# Editing a nanobody against a bacterial helix-turn-helix protein

Target, a bacterial helix-turn-helix domain-containing protein: MKTAIESPQAKAERLLMAMFPDKDDLKKLTASNRSHEKMDLLRQTIAQLIIEGIPTAVIARILKTGQATIQYHARWLEKNGRIVKPSRFAHWIDAREV

Starting nanobody (VHH): QVQLQESGGGLVQSGGSLRLSCAASRNYFLFFKMGWYRQAPGNQRELVASITLSGRKKYVDSVKGRFTISRDIAENTVYLQMNSLNPEDTAVYYCKGTRVTASGTDIYWGKGTQVTVSS

Here is the predicted structure of the unmutated complex.
Amino acid sequence: MKTAIESPQAKAERLLMAMFPDKDDLKKLTASNRSHEKMDLLRQTIAQLIIEGIPTAVIARILKTGQATIQYHARWLEKNGRIVKPSRFAHWIDAREV
Amino acid sequence: QVQLQESGGGLVQSGGSLRLSCAASRNYFLFFKMGWYRQAPGNQRELVASITLSGRKKYVDSVKGRFTISRDIAENTVYLQMNSLNPEDTAVYYCKGTRVTASGTDIYWGKGTQVTVSS
């Protein structure tokens, strides 16, 4: 990597590969099943990407899901005290930092 | 700061069982890998078991078939079920969590819980 600034997509891909170093593990995240275990994994992965500052549009593209789904999970996380979006910030942050 | 807290240690007779738990202070703090390490006096800390975010498990040979690692992703908790304990299992057991950030990999350790197996 020779650039001074990493793109949001490149950053998100690097983070996902670090969280899921085996491609088969990453496929479990994007599988079509709707088990509670998969949804928990997906939601926690979305939370981590949000906390690291990845835009929701990029998260949707990388996880191959709709922005409405990402926004649903972000709102769930906010409603349950996991992330916050204070008026002085353009993005959600970790609730522990408030 | 995220803190890891172990529980479930104690004194048990040889052949007995214990279940260790380790919880992060915040359940939205995603560890891509969690694990258990142990250290007996005078020895180096050694891996006992680890589990990845997707559920892939590893064990040191001496505990295979006796110990089972598991995790609850929603509660960000890892467990170690220890069966058929013997005195060689006596050690302080430490929880380890590994997370990825934009700047690299961060490692978190618990304070440890004593496991003592009497003959």

The site was largely helical. The binder's CDR1 lay against target Met19, Gln44, Gln48 and Arg82. CDR2 met the target's hydrophobic Phe20 and Leu41 and acidic Asp22 and Asp25, while CDR3 reached target Arg14, Leu15 and Glu52. Numbering is sequential along each chain, not by an antibody scheme.

All structures were modelled, and every binding outcome is a prediction drawn from them, not a measurement. Each trial edited the best design so far, called the template.

## Across the binder's loops

In trial 1, with Y28M, R99D and A102W, the complex was predicted to form less readily. No reliable pose emerged. Binder Arg99 had formed a salt bridge with target Glu52, which aspartate might repel, but no edit was tested alone.

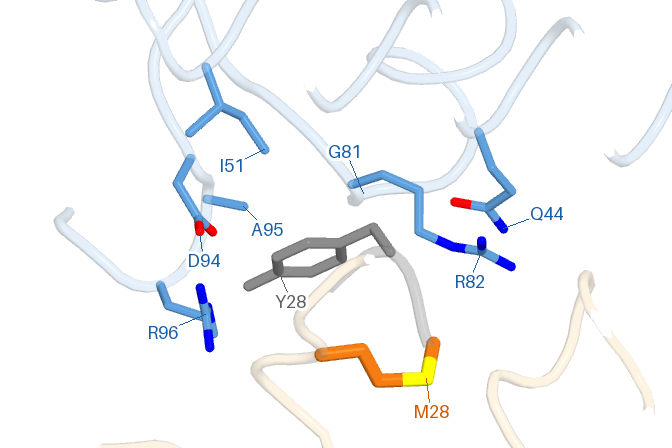
Y28M laid onto the template's pose near target Arg82 and Asp94, with the old side chain gray, the new one orange and target residues blue. Only one of the repeated predictions is pictured each time, with dashes for its possible hydrogen bonds; the description keeps to bonds found in a majority of the models.

In trial 2, the binder with F32I and S54A was predicted to outbind the template, and replaced it. Binder Ile32 kept the packing on target Met19. Binder Ala54 lost serine's hydrogen bond to target Asp25 but stayed against it and gained a backbone hydrogen bond to target Lys28. Either edit could have been responsible.

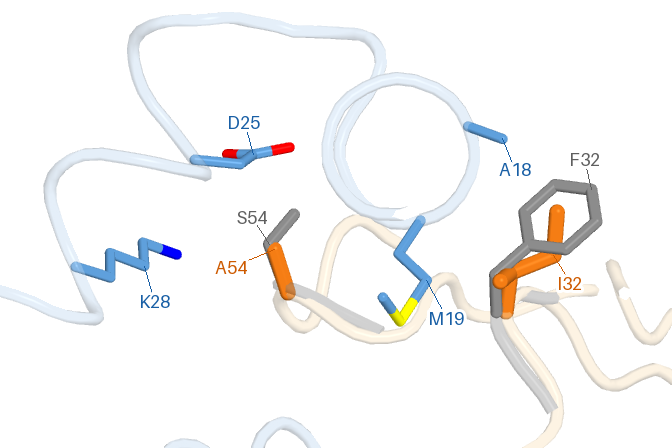
S54A and F32I with target Met19, Asp25 and Lys28.

## CDR1 and the target's Gln44 helix

Trial 3's L30I and A54N variant was expected to bind less tightly than the template. Isoleucine touched target Gln44 and Gln48, as leucine had. Asparagine traded the backbone bond to target Lys28 for a hydrogen bond to Asp25, and binder Arg99 lost its salt bridge. Those losses may have outweighed the gains.

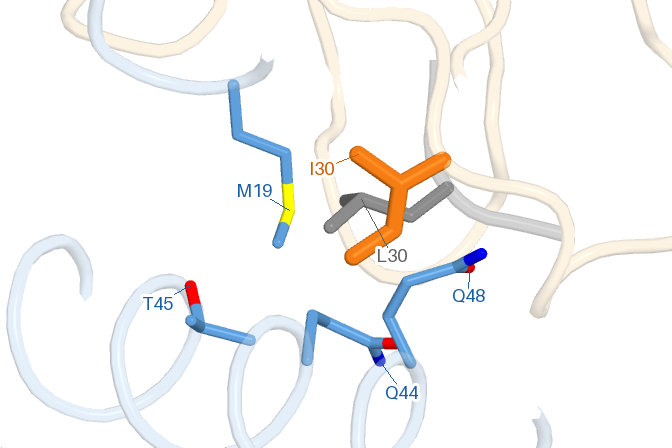
L30I with target Met19, Gln44 and Gln48.

After L30T in trial 4, the modelled interface was plausibly more stable, and the edit was kept. Threonine retained the packing on target Gln44 and Gln48, touched Met19, and added a hydrogen bond to Gln44 and a backbone one to Gln48. Its hydroxyl probably suited these amides better than leucine's hydrocarbon did. Binder Tyr28 also gained packing on target Gln44, Ala47 and Leu77.

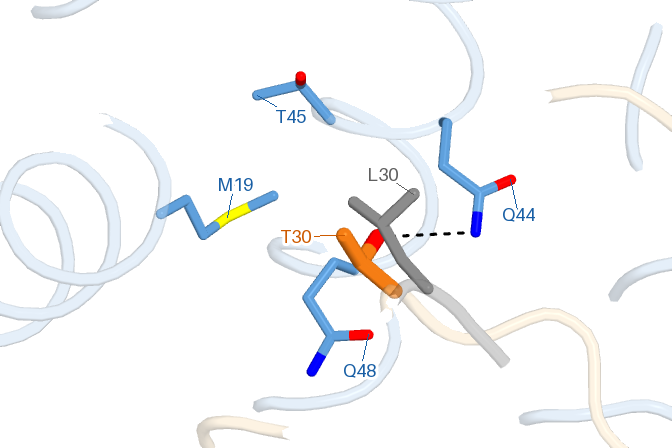
L30T with target Met19, Gln44 and Gln48.

Trial 5's Y28F change was neutral for predicted binding and was not kept. Without its hydroxyl, the ring lost a hydrogen bond to target Gln44 and exchanged packing on Gln44, Ala47 and Leu77 for Ile51, while staying on Arg82. That hydrogen bond therefore seemed dispensable.

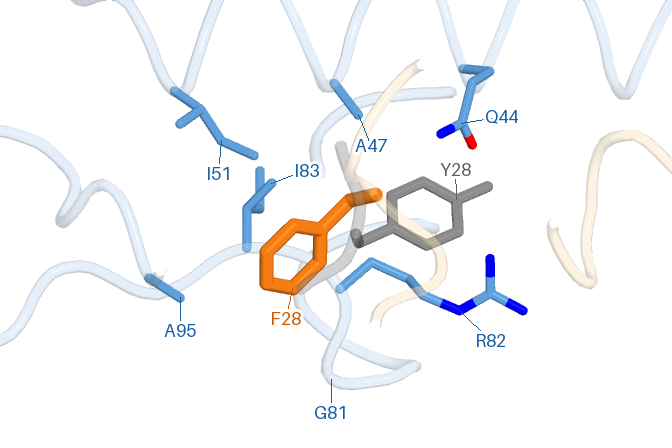
Y28F with target Gln44, Ile51 and Arg82.

## The helix and its flanks

In trial 6, F29N with A102F was a likely setback for predicted binding. Binder Phe29 had made a backbone hydrogen bond to target Gln44, whereas asparagine only grazed the surface. Binder Phe102 rested on target Lys11 and Glu52 but lacked alanine's backbone bonds to Arg14 and Glu52. The new packing apparently did not repay these losses.

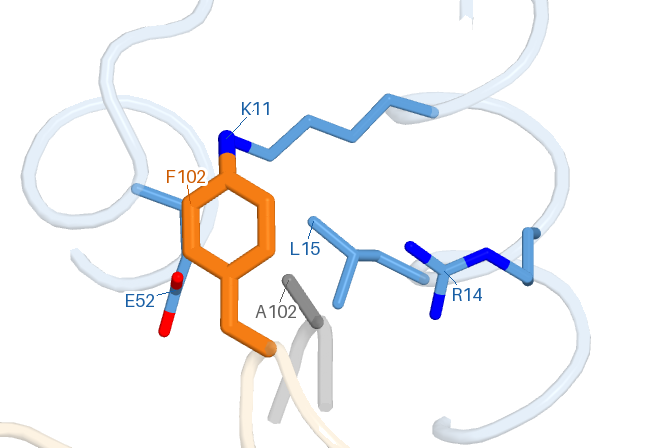
A102F with target Lys11, Arg14 and Glu52.

With I32Q and A54F in trial 7, the complex was predicted to form less readily. Glutamine still touched target Met19. Phenylalanine reached further than alanine, to target Leu29 and Leu41, but the backbone bond to Lys28 disappeared, as did some CDR1 hydrogen bonds to the helix. The larger ring may have disturbed the fit.

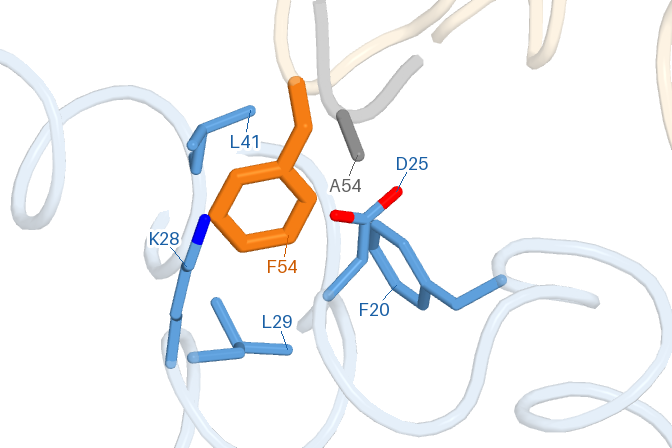
A54F with target Phe20, Asp25, Lys28, Leu29 and Leu41.

In trial 8, the binder with T30E and R56V was predicted to underperform the template by a wide margin. Glutamate gave up threonine's bonds to the helix and paired with target Arg96, close to the like-charged Asp94. Valine could not replace arginine's salt bridges to target Asp22 and Asp25. Losing both polar anchors probably explained the large drop.

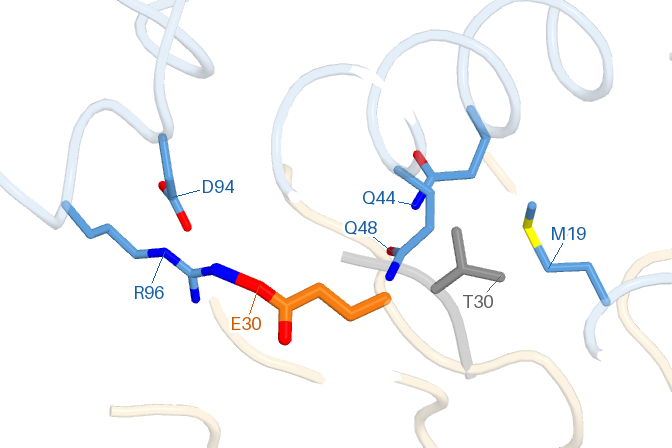
T30E with target Gln44, Gln48, Asp94 and Arg96.

## CDR1 between the helix and the target's Arg82 loop

Trial 9's Y28F, K33I and T101Y variant was expected to bind more tightly, and became the template. Binder Phe28 lost tyrosine's packing on the helix but lay on target Arg82 and Asp94, with a backbone hydrogen bond to Gln44. Before and after, binder position 33 had no lasting contact and position 101 only brushed the target. Y28F alone had been neutral, and the contacts did not explain the gain.

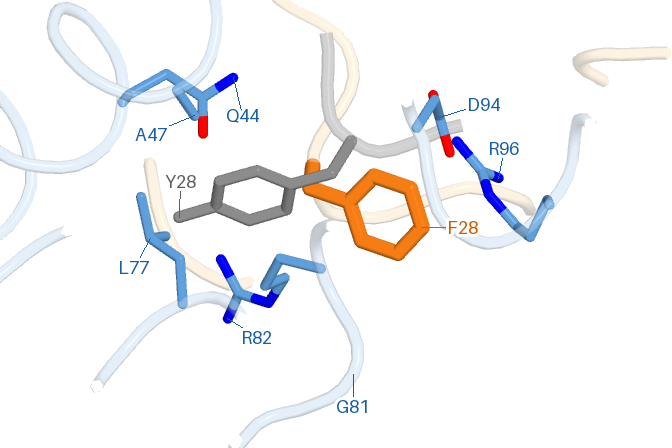
Y28F with target Gln44, Arg82 and Asp94.

After F28R, I32D and A54Y in trial 10, the interface was predicted to be far less stable. The variant could not be placed reliably, so its contacts were unknown. In the template's pose, the edits would have put a positive charge by target Arg82, an acid against hydrophobic Met19 and a bulky ring by Phe20 and Asp25. Any of these might have hurt.

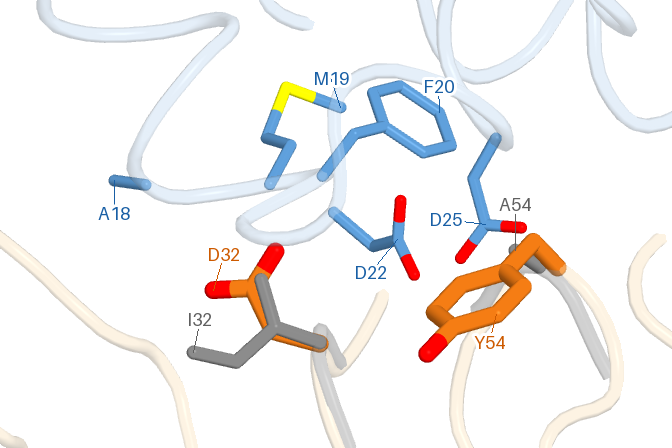
A54Y and I32D laid onto the template's pose near target Met19, Phe20 and Asp25.

Trial 11's R26W and F28E changes hurt predicted binding. Tryptophan lost arginine's faint contact with target Arg96. Glutamate stayed against target Arg82 without forming a salt bridge, and lost phenylalanine's contacts with Asp94 and Gln44. Binder Thr30 also let go of target Gln48, suggesting a looser CDR1.

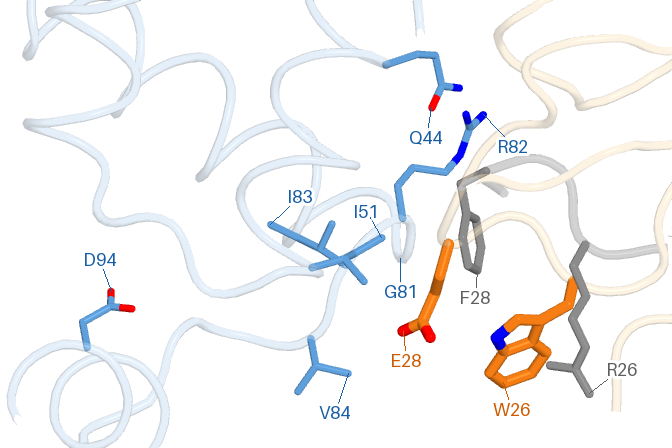
F28E and R26W with target Gln44, Arg82 and Asp94.

In trial 12, T30F with I32N was a likely improvement in predicted binding, and both edits were kept. The pose shifted. Binder Phe30 traded threonine's hydrogen bonds for broad packing on target Gln44, Ala47, Gln48, Ile51, Arg82 and Ile83. Binder Asn32 left target Met19 and hydrogen-bonded to Gln48, while binder Phe31 gained a backbone bond to target Gln44. The neighbours seemed to take over threonine's polar role while the ring covered a partly hydrophobic patch, though neither edit was isolated.

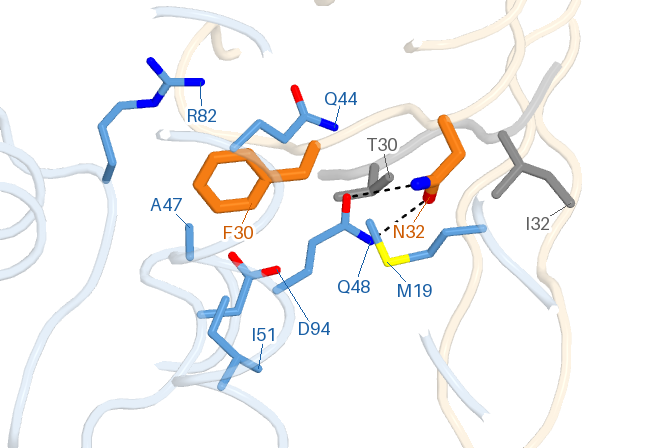
T30F and I32N with target Gln44, Ala47, Gln48, Ile51 and Arg82.

## CDR3 and the target's C-terminal end

With F31V and R99H in trial 13, the complex was predicted to form less readily. Neither new residue held a contact. Binder Phe31's backbone bond to target Gln44 was gone, as was the salt bridge that binder Arg99 had by then formed with target Asp94. Histidine, shorter and mostly uncharged, was probably a poor substitute.

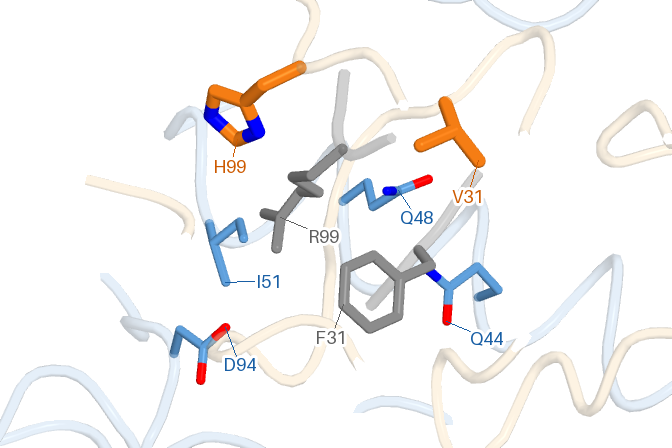
R99H and F31V with target Gln44, Gln48 and Asp94.

In trial 14, the binder with T52S, Y101T and S103R roughly matched the template in predicted binding, and was not kept. Binder position 52 still only skimmed target Asp25, and position 103 remained unengaged. Binder Tyr101's hydrogen bond to target Arg96 was lost, so it either mattered little or was compensated.

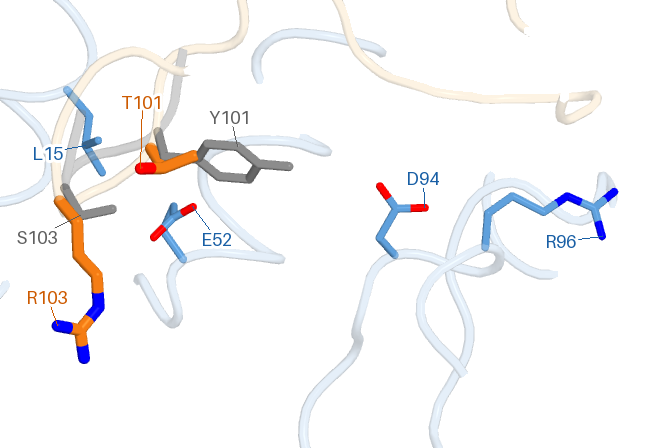
Y101T and S103R with target Leu15, Glu52 and Arg96.

## CDR2 and the target's Phe20 region

Trial 15's L53G, R99K and Y101F variant was expected to bind far less tightly. Glycine removed leucine's packing on target Phe20, Leu41 and Gln44. Lysine, despite its charge, did not keep the salt bridge to target Asp94, and phenylalanine lacked tyrosine's bond to target Arg96. The pose shifted, perhaps because CDR2 and CDR3 lost support together.

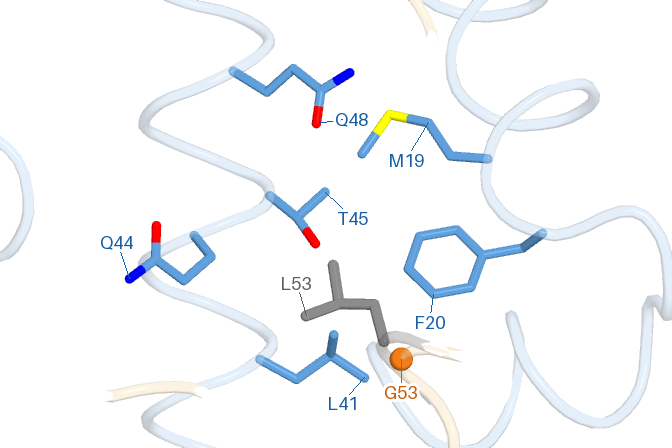
L53G with target Phe20, Leu41 and Gln44.

After R56S and V100H in trial 16, the modelled interface was plausibly much less stable. The binder adopted a different pose. Serine lost arginine's salt bridges to target Asp22 and Asp25. Histidine scarcely reached target Ala18, whereas valine had sat on Ala18 and Met19 with a backbone bond to Gln48. As in trial 8, a large drop accompanied the loss of binder Arg56, but another edit could have contributed.

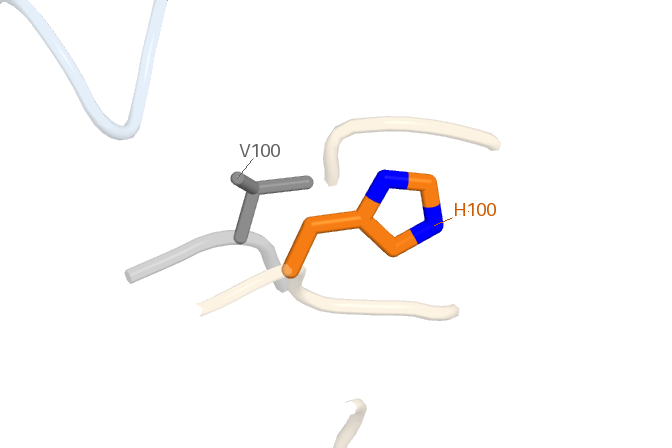
V100H with the old binder laid onto the new pose and no target residue near enough to draw.

## CDR1 beside target Gln48 and Arg96

Trial 17's F28E and N32S changes hurt predicted binding severely. Glutamate gained a salt bridge to target Arg96 but gave up the ring's packing on Arg82 and Ala95. Serine, perhaps too short, lost asparagine's hydrogen bond to target Gln48. Neighbouring CDR1 contacts also disappeared, and the new charge pair apparently could not compensate.

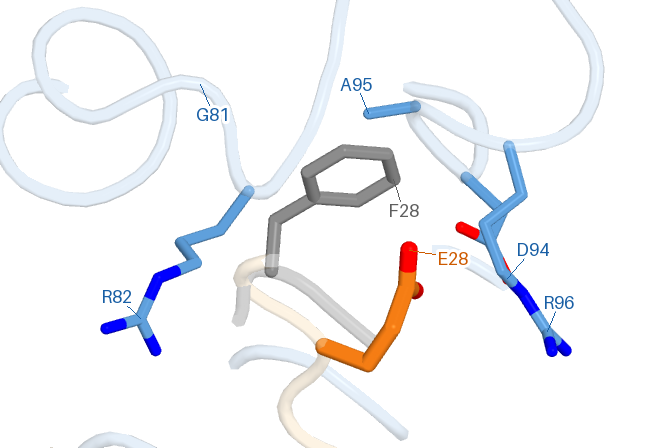
F28E with target Arg82, Ala95 and Arg96.

## The whole interface

The best design came from trial 12 and carried Y28F, L30F, F32N, K33I, S54A and T101Y relative to the start. It was predicted to bind far better than the starting nanobody, with a confidently modelled interface.

Final sequence: QVQLQESGGGLVQSGGSLRLSCAASRNFFFFNIMGWYRQAPGNQRELVASITLAGRKKYVDSVKGRFTISRDIAENTVYLQMNSLNPEDTAVYYCKGTRVYASGTDIYWGKGTQVTVSS

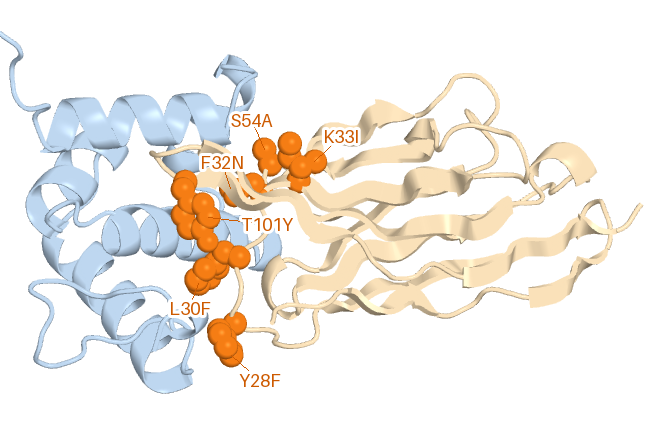
The final complex, with the target pale blue, the binder pale orange and side chains that differ from the start as orange spheres.

In the binder's CDR1, the predictions favored an aromatic residue at 28 against target Arg82, and Phe30 spanning the helix and nearby loop, paired with Asn32 bonding to target Gln48. In CDR2, they favored hydrophobic Leu53 on target Phe20 and Leu41, a small Ala54, and Arg56 bridging target Asp22 and Asp25. In CDR3, they favored Arg99 beside target Asp94, compact Val100 on target Ala18 and Met19, and small Ala102 making backbone bonds to target Arg14 and Glu52.

The predictions disfavored binders with a charge at 28, an acid at 30 or 32, bulk at 54 or 102, glycine at 53, or a replacement for Arg56 or Arg99. These warnings all came from combined edits, so each position's share remained an inference.